Design review of a minibinder against MoaD

An arginine stood out in the binding site on MoaD, a molybdopterin synthase subunit from Methanomicrobiales. It sat on a loop beside a patch of hydrophobic strand residues, offering a charged tip for hydrogen bonds and a long stem for nonpolar contact. All structures and outcomes described here were computed, so each shift in binding was a prediction and none was a measurement.

Target sequence: MKIRYQTYARFVEFFGKEGDIEVIPGTTVQGFLELLTGEDEKKQSLLFDENGTVRRYVIILKNKDRILNEETDSTDLQDGDELIIYPPVSGG

Starting binder, 65 residues: PSLEEIIEHMTDDQREEARDILKIIYLLVGSSRRKGKLEPDTAELIIRRMRRLASIIEEGRKRAQ

Co-folded model of the target and the binder:
């Protein structure tokens, strides 16, 4: 299934402004983000804390609805879903 | 100064950031309305973006004087 994503601000240079990724059925939001970073430790550190959880001030929306950072591992994706991935703002 | 004058005195990066901030605030508010509640951490995300936006506007306002 194909998942679309958009990024903003400083995430654009690391992940691209927009794109899509083919994923297997049952992929969670967390699984998608792990695919987006791949094995690149720098990209991983932009999205995840030391526990592998999405960093507190990173914003994830699925189809315009905010996904809480602790819910990414339990939120399934559907074909044609759109994610917005927005970084922390400067100075907090 | 007018809002137009303030915007003219922002950098290109500041204008782009301001637009992105407005878009994400709009989306977070919409999400909260559909949920029928505003989670405390979502409120904090909105407040942080509003503070950053205010900082960008104030910097442009100072340059426009």

That arginine, Arg66, met both the second and third helices of the starting binder. The second helix also lay against the target's Tyr8, Ile59 and Tyr86, while the third reached its Arg56, Tyr57 and Val89. A script chose the changes, and each candidate was made from and compared with the reference, meaning the best design up to that point.

The first candidate changed aspartate 41 to glutamate and threonine 42 to aspartate in the third helix, and was predicted to impair binding. Asp42 formed a salt bridge with the target's Arg66 where Thr42 had made a hydrogen bond, but Glu41 came near the like charge of the target's Glu70. The binder also lost its Lys23 hydrogen bond to target Tyr8 and its Leu45 contact with Arg66. These costs may have outweighed the salt bridge, and the start remained the reference.

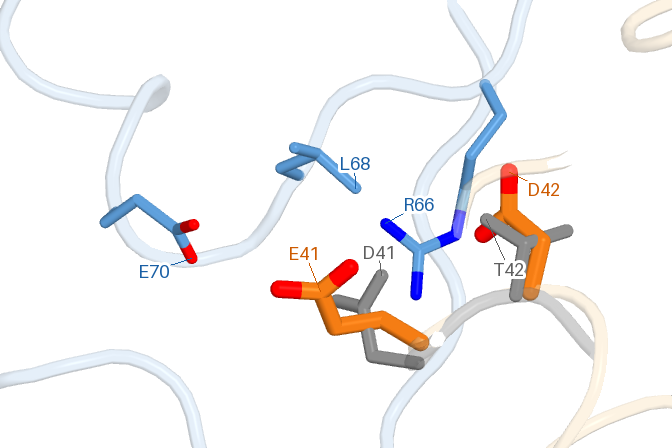
Aspartate 41 to glutamate and threonine 42 to aspartate, with old side chains in gray, new ones in orange and the target's Arg66, Leu68 and Glu70 in blue. These views use one predicted model apiece and draw its polar contacts as dashes; the discussion ignores those that don't recur across predictions.

Changing arginine 49 to tryptophan, farther along that helix, left predicted binding about the same. The arginine had rested against the target's Ile59, Tyr86 and Val89 and hydrogen-bonded to the backbone of its Pro87. Tryptophan lay against Tyr86, Pro88 and Val89 instead, apparently an even trade, and was not kept.

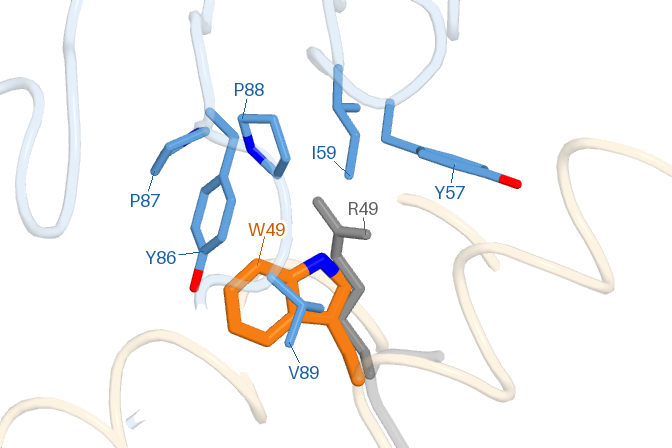
Arginine 49 to tryptophan, beside the target's Ile59 and Tyr86 through Val89.

Glutamate 44 to threonine, also in the third helix, was expected neither to help nor to hurt. Glu44 had formed a salt bridge with target Arg56 and a hydrogen bond with target Tyr57, whereas threonine only grazed the tyrosine. The binder's Arg48 lost its hydrogen bond to Tyr57 too. These polar links may have been worth little in competition with water. The reference kept Glu44.

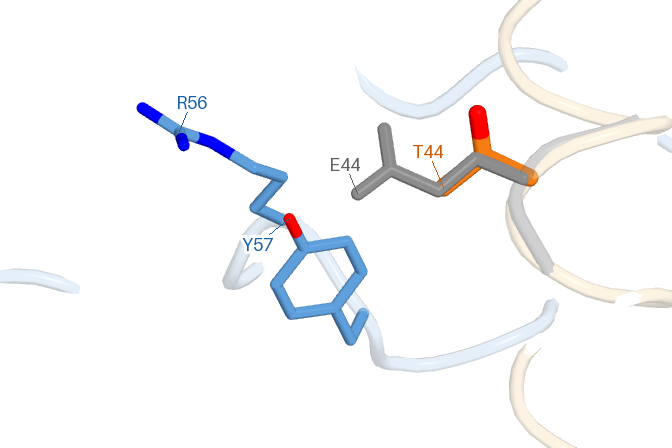
Glutamate 44 to threonine, with the target's Arg56 and Tyr57.

A candidate combining glutamate 44 to leucine with leucine 45 to glutamate was expected to be a weaker binder. Leu44 found no lasting partner. Leu45 had nestled among the target's Tyr57, Ile59 and Arg66, and glutamate retained only Ile59. Putting a charge against hydrophobic surface was a plausible cause, though that change was not tested alone. Both were dropped.

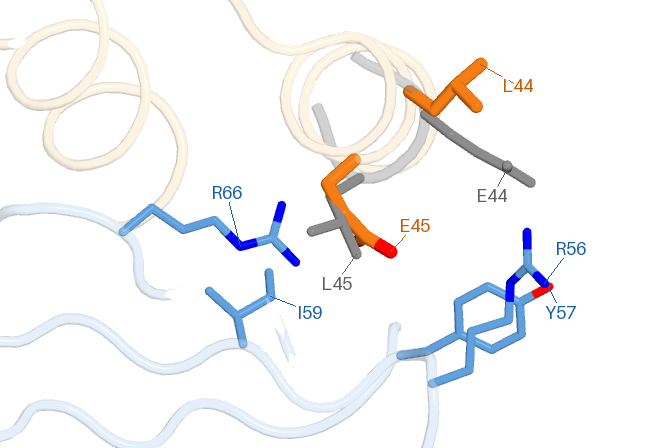
Glutamate 44 to leucine and leucine 45 to glutamate, near the target's Arg56, Tyr57, Ile59 and Arg66.

Aspartate 41 to serine was predicted to improve binding. The aspartate had hardly reached the target's Arg66, while serine made a hydrogen bond to it. A small, neutral hydroxyl probably suited this spot because it could engage the arginine without bringing negative charge toward the target's Glu70. This candidate became the reference.

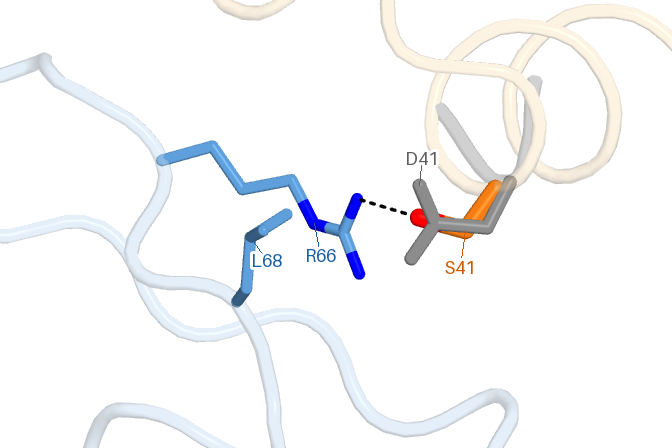
Aspartate 41 to serine, beside the target's Arg66 and Leu68.

In the second helix, leucine 28 to serine together with serine 31 to asparagine was predicted to impair binding severely. Leu28 had covered the target's Ile59 and Arg66, and Ser31 had touched its Asp65 and hydrogen-bonded to the Arg66 backbone. The candidate could not be placed reliably on the target, so its new contacts were unknown. Loss of hydrophobic cover or of the backbone bond could have contributed, and neither change was kept.

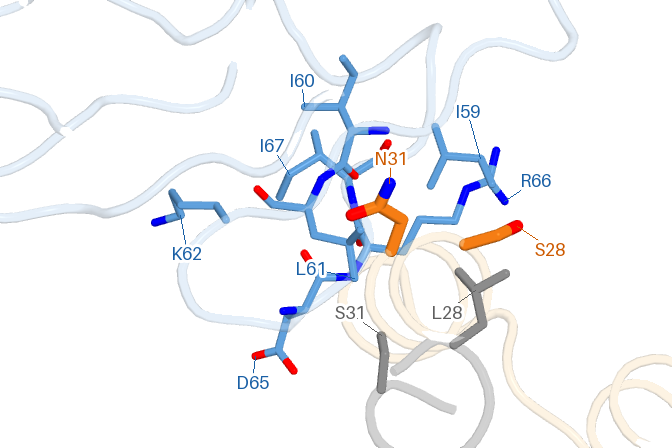
Leucine 28 to serine and serine 31 to asparagine, laid onto the earlier design's pose near the target's Ile59, Asp65 and Arg66.

Isoleucine 21 to alanine in the second helix, paired with arginine 49 to asparagine in the third, was expected to give a stronger binder. Ile21 had only brushed target Tyr86 in the reference, whereas Ala21 made a backbone hydrogen bond to it. Asn49 kept only the arginine's contact with target Val89. The binder's Asp20 gained a hydrogen bond to the backbone of target Ala9 and a backbone hydrogen bond to Tyr86. Smaller side chains may have let the second helix settle better, but neither change could be credited alone. Both joined Ser41 in the new reference.

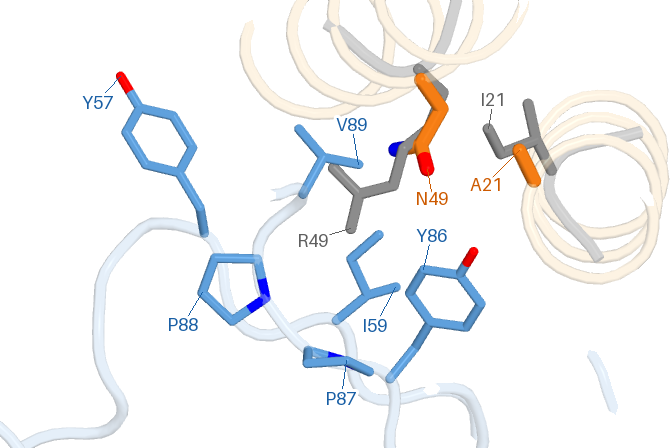
Isoleucine 21 to alanine and arginine 49 to asparagine, with the target's Ile59, Tyr86, Pro87 and Val89.

Methionine 10 to phenylalanine made no appreciable difference to predicted binding. Neither side chain at this binder loop position had a persistent contact with the target, and methionine stayed.

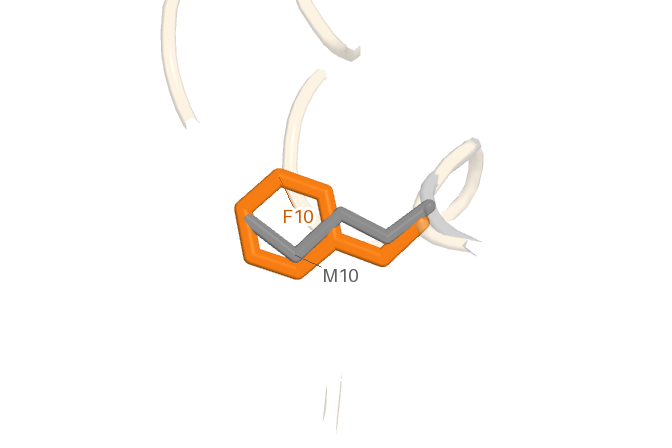
Methionine 10 to phenylalanine, with no target residue near enough to draw.

Changing glutamate 39 to leucine and glutamate 44 to isoleucine was expected to hurt. Glu39, in the loop between the binder's contacting helices, had leaned on target Leu68, which leucine scarcely reached. Ile44 gave up the polar links to target Arg56 and Tyr57. Since threonine had shed those links without evident cost, the fault may have lain at position 39 or with isoleucine itself. New contacts elsewhere did not compensate, and the reference stood.

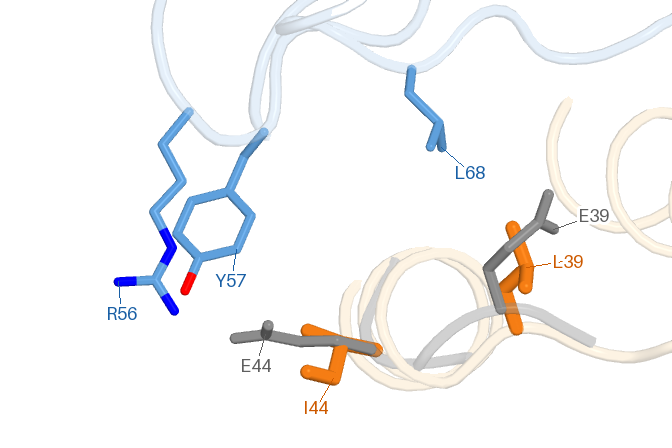
Glutamate 39 to leucine and glutamate 44 to isoleucine, near the target's Arg56, Tyr57 and Leu68.

With isoleucine 24 to valine and arginine 48 to threonine, the candidate was expected to be a much weaker binder. Val24, in the second helix, still met the target's Ile59 and Tyr86, though with a smaller side chain. In the third helix, Arg48 had lain against target Tyr57, while threonine touched target Val89 instead. Trimming both helices may have loosened the fit, and the pair was set aside.

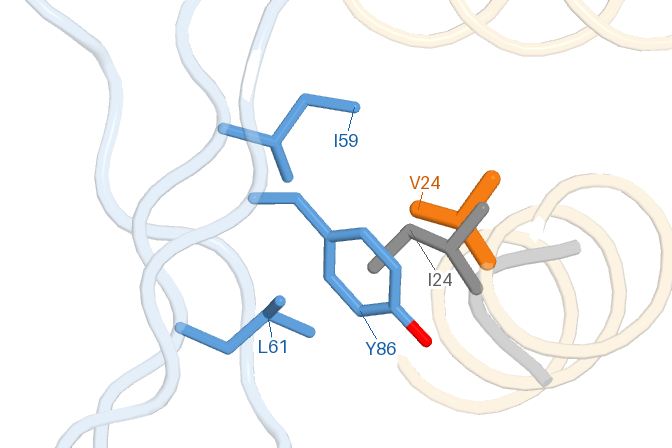
Isoleucine 24 to valine, against the target's Ile59, Leu61 and Tyr86.

Alanine 21 to leucine with serine 41 to glutamate was predicted to impair binding. Leu21 preserved the backbone hydrogen bond to target Tyr86, but Glu41 lost the serine's hydrogen bond to target Arg66 and made only glancing contact. The visible loss was thus at position 41, although the pair did not isolate it. Neither was carried forward.

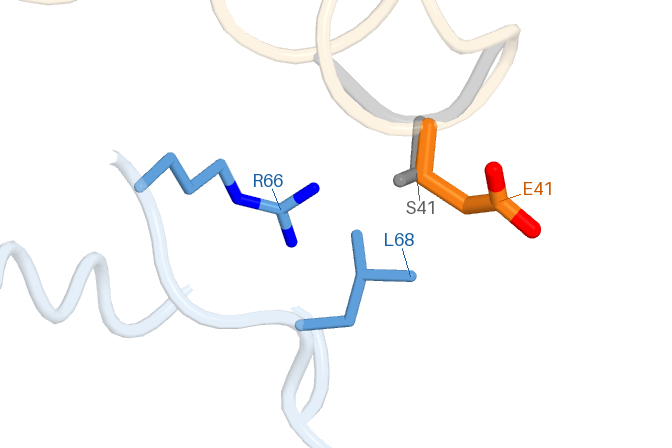
Serine 41 to glutamate, with the target's Arg66 and Leu68.

On its own, serine 41 to glutamate was expected to hurt greatly. The hydrogen bond to target Arg66 disappeared, and the longer acidic side chain approached target Glu70, suggesting repulsion on top of a lost bond. That approach had not appeared alongside Leu21, which might explain the milder penalty there. Ser41 stayed.

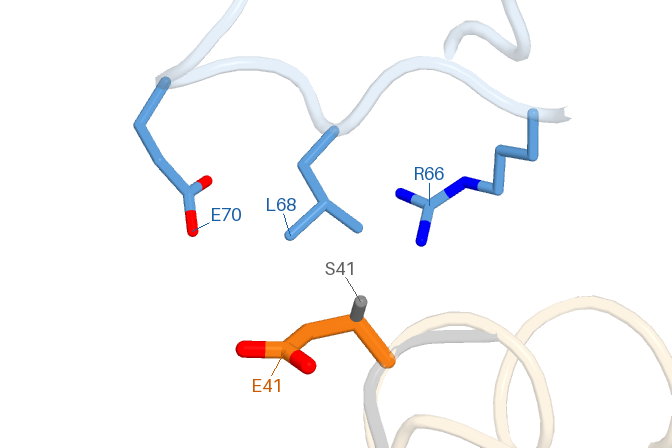
Serine 41 to glutamate, beside the target's Arg66, Leu68 and Glu70.

Aspartate 20 to serine, in the second helix, was predicted to impair binding. Serine held on to target Tyr86, including the backbone hydrogen bond, but lost the aspartate's contact with target Tyr8 and its bond to the backbone of target Ala9. The carboxylate probably reached that loop in a way the shorter hydroxyl could not, and Asp20 was retained.

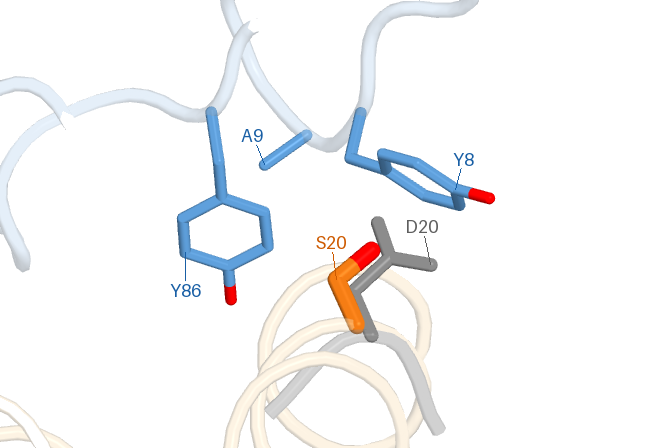
Aspartate 20 to serine, near the target's Tyr8, Ala9 and Tyr86.

A candidate carrying only isoleucine 24 to valine was expected to be a weaker binder and was not adopted. Both residues touched the target's Ile59 and Tyr86, so the partners alone did not explain the result. Valine, a carbon smaller, may have filled the space less completely. The larger penalty when arginine 48 to threonine accompanied it suggested that the threonine had added a cost of its own.

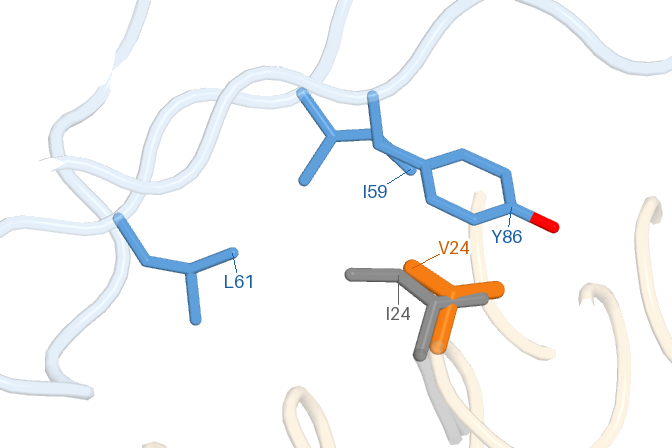
Isoleucine 24 to valine, with the target's Ile59, Leu61 and Tyr86.

Isoleucine 24 to phenylalanine plus threonine 42 to tyrosine was predicted to impair binding sharply. In the reference, Ile24 sat on the target's Ile59 and Tyr86, and Thr42 lay against target Arg66 and hydrogen-bonded to it. No trustworthy arrangement of the new complex emerged. The aromatic rings may have crowded the interface, but there were no contacts to confirm this, and the candidate was discarded.

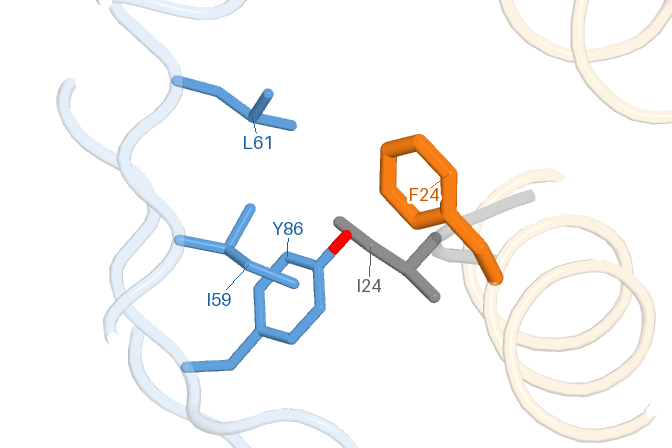
Isoleucine 24 to phenylalanine, shown with the target's Ile59, Leu61 and Tyr86.

Lysine 35 to tyrosine, late in the second helix, was expected to hurt. Lysine had donated a hydrogen bond to the backbone of target Arg66, whereas tyrosine made no sustained contact. A flexible chain ending in an amine seemed better able to reach that backbone than a rigid ring, and Lys35 remained.

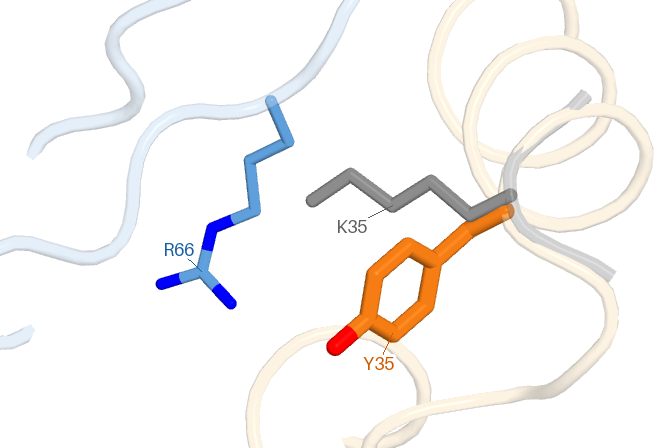
Lysine 35 to tyrosine, beside the target's Arg66.

In the binder's connecting loop, glutamate 39 to lysine was predicted to impair binding. Lysine rested on target Leu68 as glutamate had, and the binder's Arg48 gained a contact with target Val89. The contacts offered no clear explanation, and the reference was unchanged.

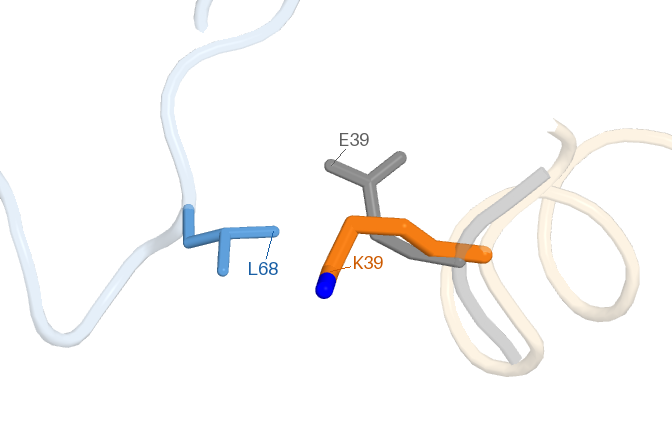
Glutamate 39 to lysine, next to the target's Leu68.

Combining isoleucine 24 to phenylalanine with lysine 35 to tyrosine was expected to give a weaker binder. Phe24 kept the target's Ile59 and Tyr86 and also reached its Tyr8, Leu61 and Ile84. However, the binder's Asp20 lost its contact with Tyr8 and its hydrogen bonds to target Ala9 and Tyr86, and Tyr35 again lost the bond to the target's Arg66 backbone. Because Tyr35 alone had been unfavorable, the ring's own effect remained uncertain; it may have gained surface at Asp20's expense. Neither change was taken up.

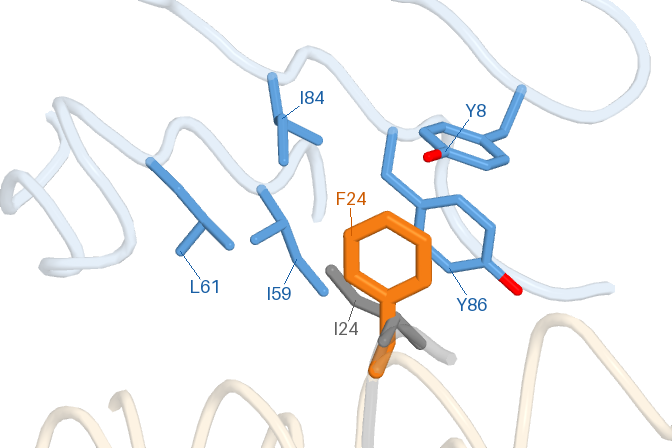
Isoleucine 24 to phenylalanine, among the target's Tyr8, Ile59, Leu61, Ile84 and Tyr86.

Serine 41 to glutamate with arginine 63 to lysine was predicted to impair binding heavily, and the reference held. Position 63, at the far end of the third helix, had no stable target contact with either side chain. Glu41 again exchanged the hydrogen bond to target Arg66 for proximity to target Glu70. As that change alone had carried a similar penalty, it probably accounted for this one.

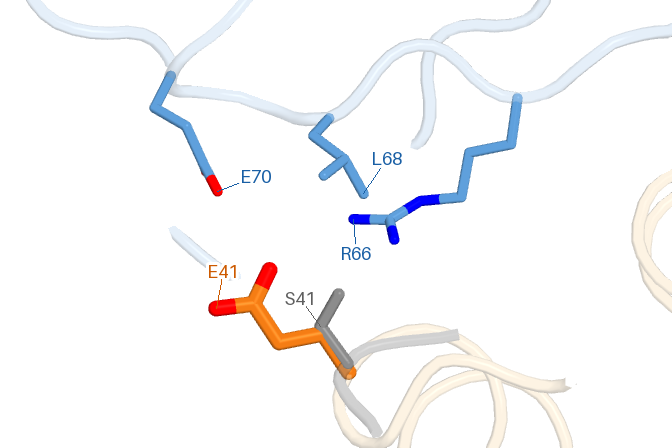
Serine 41 to glutamate, near the target's Arg66, Leu68 and Glu70.

The best design overall carried aspartate 41 to serine, isoleucine 21 to alanine and arginine 49 to asparagine. It was expected to be a far stronger binder than the start, and its interface was modelled with confidence.

Final sequence: PSLEEIIEHMTDDQREEARDALKIIYLLVGSSRRKGKLEPSTAELIIRNMRRLASIIEEGRKRAQ

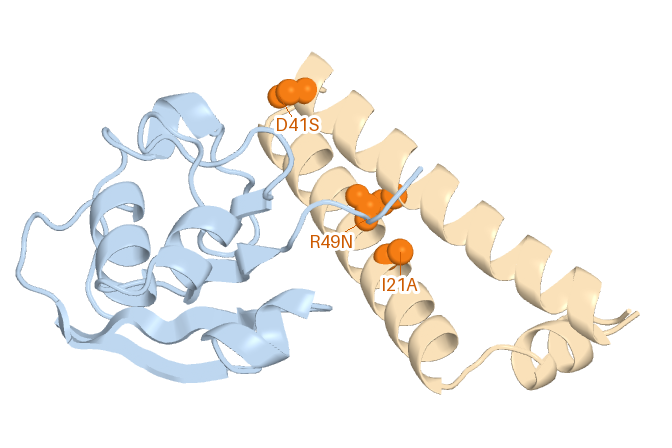
The whole final complex, with the target in pale blue, the binder in pale orange and the side chains that differ from the start as orange spheres.

The predictions favored a binder that covered the target's Ile59 and its surroundings with the aliphatic side chains of Ile24, Leu28 and Leu45. Isoleucine was preferred to valine at 24, and phenylalanine appeared there only in unfavorable pairs. The case for the leucines rested on their contacts and on paired changes that made them polar. Around the target's Arg66, the favored design offered hydrogen bonds from Ser41 and Thr42 to the side chain and from Ser31 and Lys35 to the backbone. Single changes supported a small, neutral hydroxyl at 41 and a long, flexible donor at 35.

Toward the target's Tyr8, Ala9 and Tyr86, the predictions favored aspartate at binder position 20, with the smaller Ala21 and Asn49 taken as a pair. They also supported keeping the binder's Glu39, for unclear reasons, and less directly its Arg48 against target Tyr57. Phenylalanine at 10 and threonine at 44 were tolerated without gain. The clearest thing to avoid was glutamate at 41, within reach of the target's Glu70. The predictions also weighed heavily against serine at 28 with asparagine at 31, against shrinking 24 and 48 together, and against aromatic rings at both 24 and 42.